# Shaping a nanobody interface for YncA

The target was the N-acyltransferase YncA from Rhodobacterales: MIRPATPDDAPALSAIWNRVIRETTSIFNATERSEAEIAEITLSGDPFFVWDESGVKGMARWFPFRGTDGYRHTVEHTILLAPGLQGRGVGQAMMQRLFETAREADKHVMVACVTAENTAGIAFHERMGFVRTGTMPEVGRKFGRWLDLAILQKRL

The starting nanobody, numbered sequentially along its chain, was: QVQLVESGGGLVQAGGSLRLSCGASGTTRPFHLMGWYRQASGKQRELVASITIDGRTVYADSVKGRFTISRDNAKNTVYLQMNSLKPEDTAVYYCKARRRIGGGAYYYWGQGTQVTVSS

This is the structural model for those sequences.
Amino acid sequence: MIRPATPDDAPALSAIWNRVIRETTSIFNATERSEAEIAEITLSGDPFFVWDESGVKGMARWFPFRGTDGYRHTVEHTILLAPGLQGRGVGQAMMQRLFETAREADKHVMVACVTAENTAGIAFHERMGFVRTGTMPEVGRKFGRWLDLAILQKRL
Amino acid sequence: QVQLVESGGGLVQAGGSLRLSCGASGTTRPFHLMGWYRQASGKQRELVASITIDGRTVYADSVKGRFTISRDNAKNTVYLQMNSLKPEDTAVYYCKARRRIGGGAYYYWGQGTQVTVSS
């Protein structure tokens, strides 16, 4: 089931989030986040949801795309799922909750920033109604190599 | 324009106490989230404590039980009471605040105040 994240979810969120940081290029940052930092993010006031299935198995949130007033109707999102949830419609359900809450908050565009090599992630976002608008070559660096960032957006 | 100014840092012996303050100018609206980060020489900046406008708190494990964060919303000020200080608490302490504007978020950082704990 989908519910708002709380600070008490930080240990489970840490396991999901930091595995992605350590093991993949889905997040370009290499520095893991502490549980305290993740708890702080749950208190930020940005929409932050978990998939709770006998424990937290996924997260999704949206937040400002850029921090100036001209971008106030544009948001970015993050969605991370623990292994074993693929093919069950969890990602779709969590994204629909993000779309619903973003529309309620008068948001016009949602941006997805996806590592270009994650072809499954790009395809997932395209199925959810995102359109690829560009690629920023070599803007990230991880595991000793340069990484390209695909930029997708959805009109809400 | 919003500015955050820290005060209360200094040199203190291990076991001692300090109280940091961070006042905000350039706004009349309270921040949704205020807090303290620190950066020791050669290390990355790390969260120390944060507090929401309605008083909910987060602490790093390394300071739990020794440090207390509080805020005065009328003065738009955040405080950090640091007790039982240890040499490993030596760092520059930075005030951070988060402001929501139309669903967007702005983060503001102070210039930092030095805390040095001697053995």

Every verdict on binding here rests on the scoring of predicted structures, so neither the structures nor the outcomes were measured.

## CDR3 and the target's loops

The first step, A105L in the binder's CDR3 loop, was computed to be unfavorable. Leucine kept alanine's contact with target Pro64 and also reached Asp46. Elsewhere, however, binder Lys96 lost its salt bridge to target Glu40, binder Arg56 left target Leu43, and binder Tyr106 lost its hydrogen bond to target Gly67. The extra bulk may have nudged the whole nanobody out of position, and Ala105 stayed.

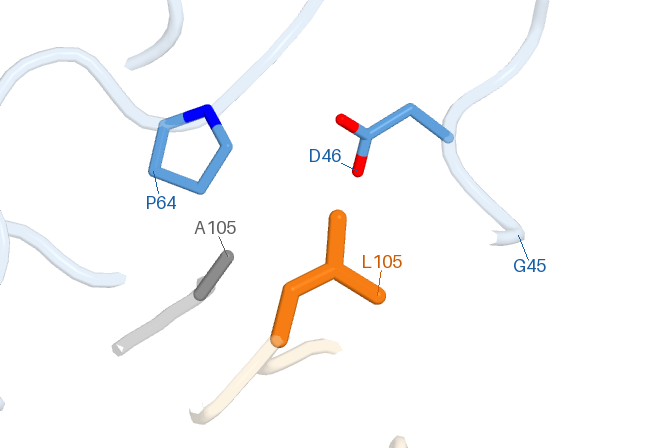
A105L near target Gly45, Asp46 and Pro64, with the old side chain in gray, the new one in orange and target residues in blue. Each close-up shows one of several predicted models, with close polar atoms joined by dashes; a bond that most other predictions lack is treated as absent in the text.

Next door, Y106F was predicted to be tolerated, with no gain, and was not kept. The binder's tyrosine had hydrogen-bonded to the backbone of target Gly67 and Asp69. Phenylalanine, which lacks the hydroxyl, lost those bonds but still rested against Gly67. They apparently contributed little, as often happens where water can take a partner's place.

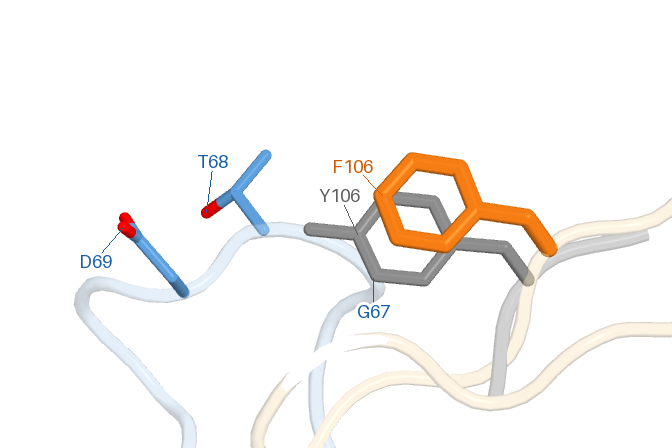
Y106F beside target Gly67, Thr68 and Asp69.

R56E/R100K/Y106F, spanning CDR2 and CDR3, ranked about level with the starting design and was set aside. Binder Glu56 touched target Leu43 as arginine had, despite the reversed charge. Lys100 gave up arginine's hydrogen bond to the backbone of target Gly45, while Phe106 moved to target Pro64, and binder Ile101 found target Trp62 and Pro64. New nonpolar contacts may have offset the lost polar ones.

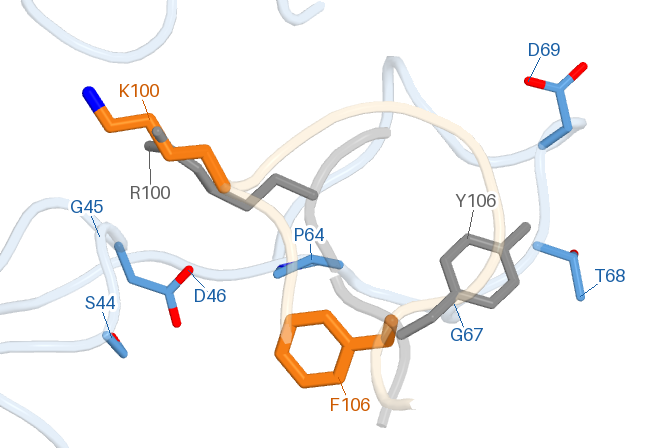
Y106F and R100K, with target Ser44 to Asp46, Pro64 and Gly67 to Asp69.

The CDR3 edit R99L came out ahead in the prediction, giving a new best design so far. Neither arginine nor leucine made a lasting contact with the target, so the effect was presumably indirect, perhaps through the shape of the loop. Binder Arg98 gained a hydrogen bond to target Ser44 and binder Arg100 settled against target Gly45, although Tyr106 lost its bond to the backbone of target Gly67.

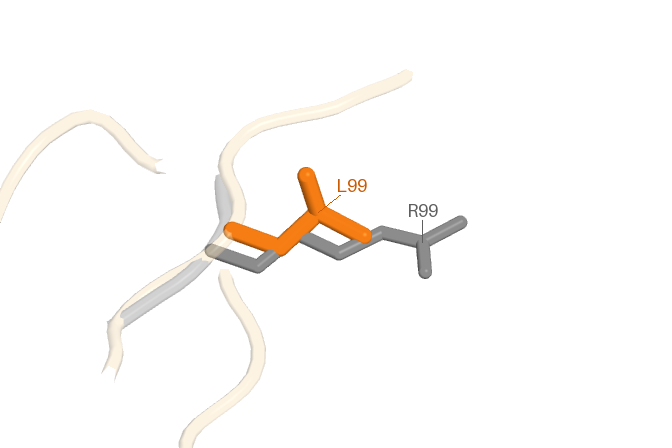
R99L, with no target residue near enough to be drawn.

With Leu99 in place, V58L/R100Q/G102W was predicted to be severely damaging and was dropped. In CDR2, Val58 had fitted against Ala36 and Ala39 on a target helix. Binder Arg100 had formed a salt bridge with target Asp46, and Gly102 had grazed target Arg72. The variant could not be placed reliably on the target, so its contacts are unknown. Crowding at the helix, a lost charge pair and a bulky tryptophan replacing flexible glycine are all possible causes.

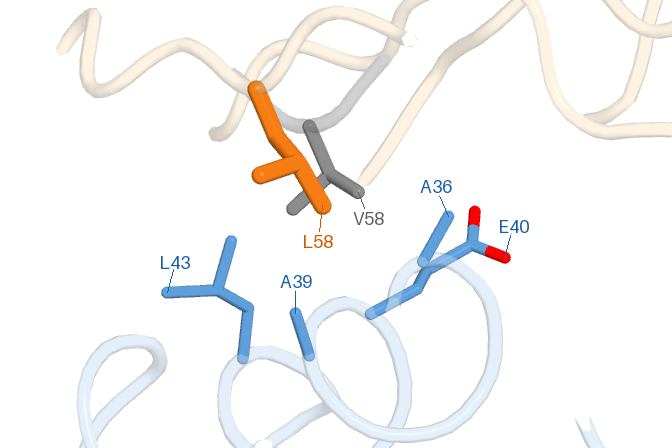
V58L beside target Ala36, Ala39, Glu40 and Leu43.

Y106F, now tried on the Leu99 design, left the ranking essentially unchanged. The ring still lay against target Gly67 and Thr68, and only the hydrogen bond to the Asp69 backbone disappeared. Once again the hydroxyl looked dispensable, but with nothing gained, tyrosine remained.

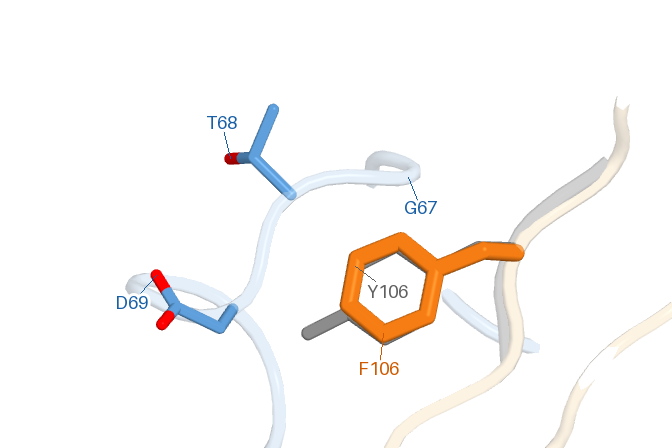
Y106F in the Leu99 design, with target Gly67, Thr68 and Asp69.

G104L, also in CDR3, was computed to be neutral and was not adopted at this step. Where glycine had only brushed target Arg72, leucine lay across Thr68, Asp69 and Arg72. Meanwhile binder Arg98 lost a hydrogen bond to target Ser44. That loss may have cancelled any benefit, or a nonpolar side chain may earn little on so polar a patch.

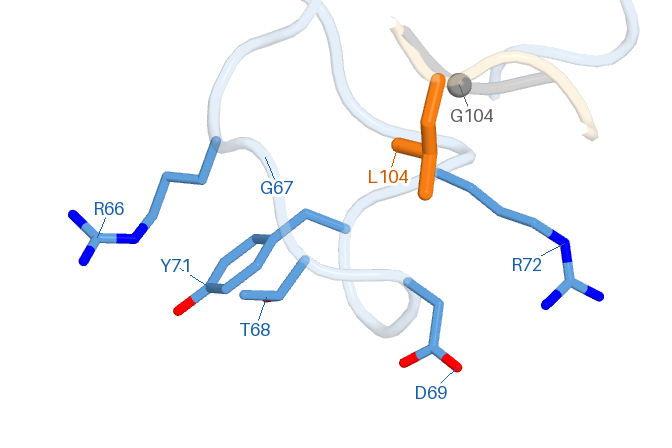
G104L among target residues including Thr68, Asp69, Tyr71 and Arg72.

## The helix around target Glu40

L33T/V58A/Y106R, with an edit in each CDR, ranked far lower than the best design so far and was discarded. Binder Leu33 had leaned on target Glu40, Val58 on target Ala36 and Ala39, and Tyr106 on the target's Gly67 loop. The prediction offered no trustworthy arrangement for the new complex. Shrinking the nonpolar side chains that covered the helix could explain this, although the new arginine cannot be ruled out.

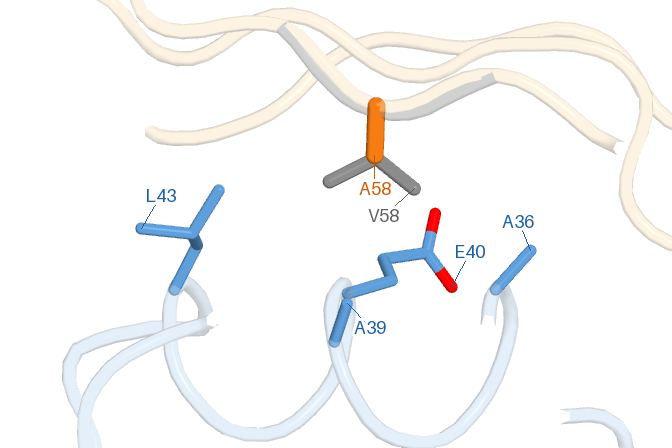
V58A, with the variant laid onto the earlier design's pose beside target Ala36, Ala39, Glu40 and Leu43.

The CDR2 edit S50Y was predicted to destabilize the complex greatly. The binder's small serine had sat directly against target Glu40 and hydrogen-bonded to it, whereas the tyrosine variant had no dependable binding position. Tyrosine also offers a hydroxyl, but at the far end of a large ring, for which there was probably no room. Ser50 was retained.

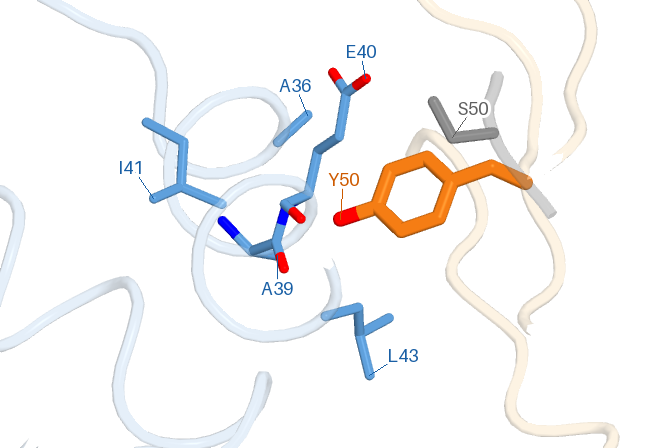
S50Y at the target helix, with Ala36, Ala39, Glu40, Ile41 and Leu43.

Further along CDR2, R56Q was predicted to be advantageous and joined Leu99 in the best design so far. Glutamine rested on target Leu43 just as arginine had, so the contacts do not explain the gain. Arginine, glutamate and glutamine all made this contact, which suggests that it relied on their shared hydrocarbon stem.

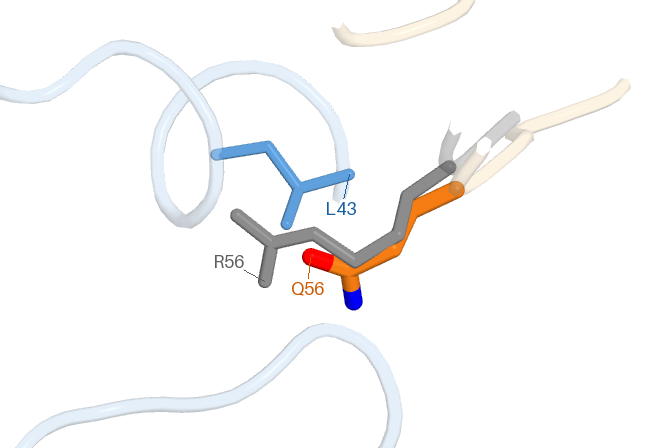
R56Q next to target Leu43.

## Where the helix meets the loops

H32F/G102Y/Y106H came out behind in the prediction and was not carried forward. In CDR1, His32 had hydrogen-bonded to the backbone of target Leu43. Phenylalanine cannot do that, and lay against target Ser44 and Gly45 instead. Binder Tyr102 only skimmed the target, and His106 traded contact with target Thr68 and Asp69 for a bond to the Gly67 backbone. Binder Arg100 also lost its hold on target Gly45 and Asp46. The missing polar contacts are a plausible cause, though no single edit can be blamed.

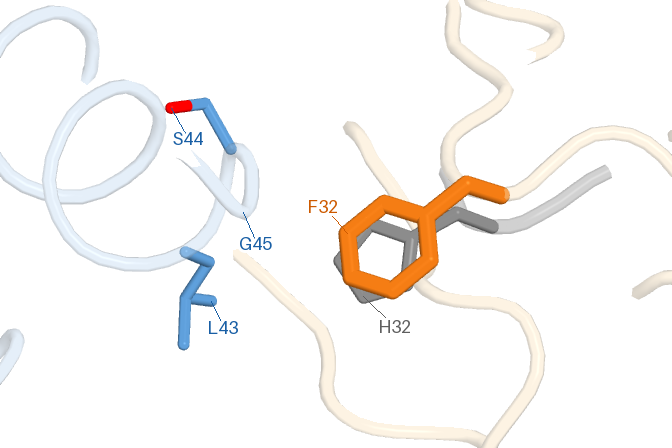
H32F beside target Leu43, Ser44 and Gly45.

At the base of CDR3, K96Y was computed to be strongly unfavorable, so lysine stayed. Its salt bridge with target Glu40 became a hydrogen bond from neutral tyrosine. Binder Ser50 also lost its bond to that glutamate, and Tyr106 slipped off target Asp69. A carboxylate enclosed by a binder gives up much of its surrounding water, and the lysine's positive charge probably helped repay that cost.

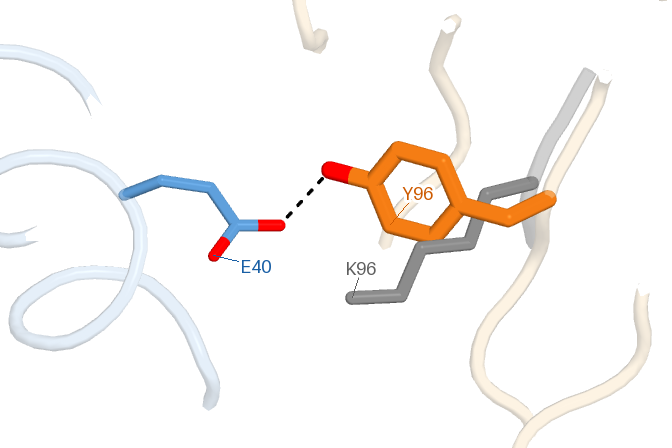
K96Y facing target Glu40.

T52I/R98L/G104L ranked higher, and all three edits entered the best design so far. In CDR2, Ile52 presented a wholly nonpolar side chain to target Leu43, which threonine had also touched. Binder Leu98 lay against target Ser44, giving up arginine's hydrogen bonds there and its salt bridge with Asp46, while binder His32 and Arg100 gained bonds to the Ser44 backbone. Leu104 again covered target Thr68, Asp69 and Arg72, as binder Tyr106 withdrew from the first two. Since G104L alone had been neutral earlier, the gain may have come from the other edits or from the combination.

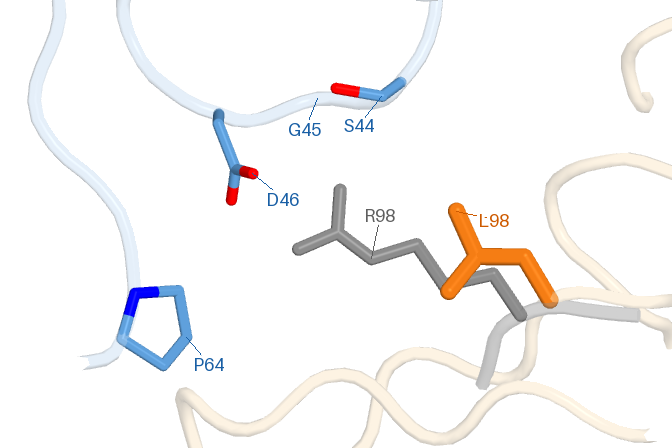
R98L with target Ser44, Gly45, Asp46 and Pro64.

Within CDR3, G102Q/L104V/Y107A was predicted to destabilize the complex and was left out. Binder Val104 sat on target Trp62 and Pro64, away from leucine's patch, and the backbone of Gln102 bonded to target Lys107. Binder Ala107 lost tyrosine's faint touch on target Ser44. Other contacts formed, including a bond from the binder's Ala105 backbone to target Asp46, but binder His32 and Arg100 released the target's Ser44 backbone, and Arg100 lost its salt bridge. The loop seems to have rearranged into a less suitable fit.

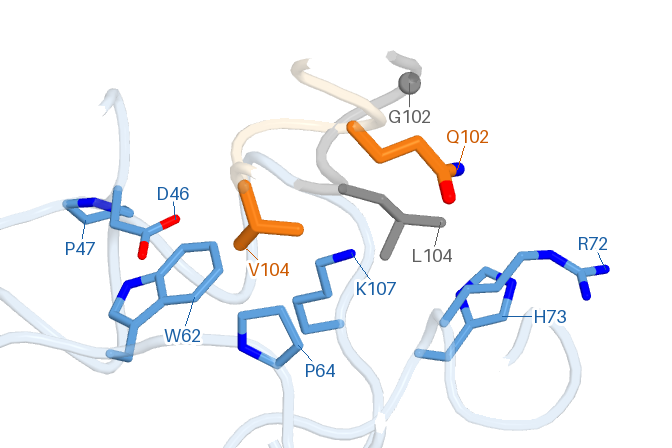
L104V and G102Q, with the old binder laid onto the new pose near target Trp62, Pro64, Arg72 and Lys107.

Back in CDR2, I52Y came out far behind in the prediction, and isoleucine was kept. Tyrosine still touched target Leu43, and it also reached Glu40 and hydrogen-bonded to its backbone. These added contacts do not account for the drop. One possibility is that the ring was too large for a site that accommodated both threonine and isoleucine.

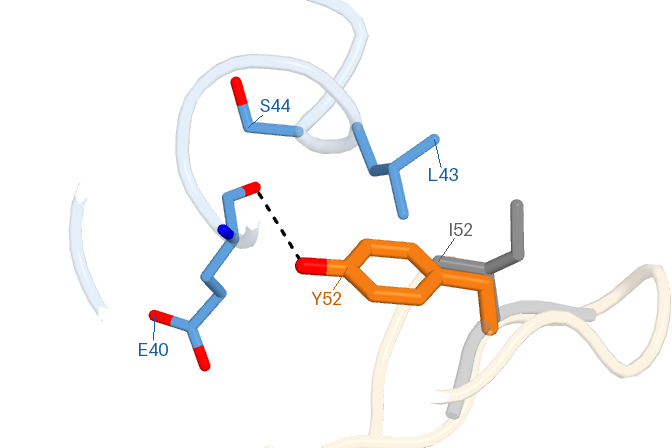
I52Y beside target Glu40, Leu43 and Ser44.

## The whole interface

The best design overall carried T52I/R56Q/R98L/R99L/G104L and ranked far higher than the start, with a confidently predicted interface.

Its sequence was: QVQLVESGGGLVQAGGSLRLSCGASGTTRPFHLMGWYRQASGKQRELVASIIIDGQTVYADSVKGRFTISRDNAKNTVYLQMNSLKPEDTAVYYCKALLRIGGLAYYYWGQGTQVTVSS

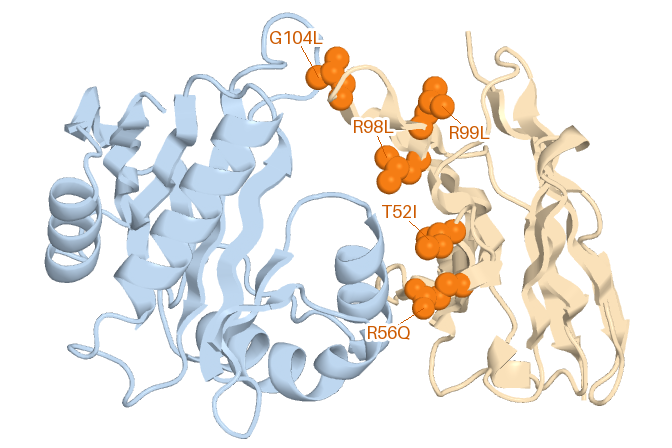
The final complex, with the target in pale blue, the binder in pale orange and side chains that differ from the start as orange spheres.

The predictions favor a binder built around target Glu40, with a positive charge from Lys96, hydrogen bonds from Tyr37 and a small Ser50, and nonpolar cover from Leu33 and Leu47. Along the same helix, they favor compact, branched side chains: binder Val58 against target Ala36 and Ala39, and binder Ile52, accompanied by neutral Gln56, against target Leu43.

At the helix's end, the favored design used His32 and Arg100 to hydrogen-bond to the target backbone, with Arg100 also pairing with target Asp46. Leucine suited binder positions 98 and 104 as part of a combined edit, and helped at 99 without a direct contact. The hydroxyl of binder Tyr106 appeared optional.

The predictions argue against tyrosine at binder positions 50, 52 and 96, and against leucine at 105. Resizing Val58 or breaking Arg100's salt bridge also looks risky, though both happened only in combined edits. Overall, they favor preserving the close fit around the target helix over adding contacts that disturb it.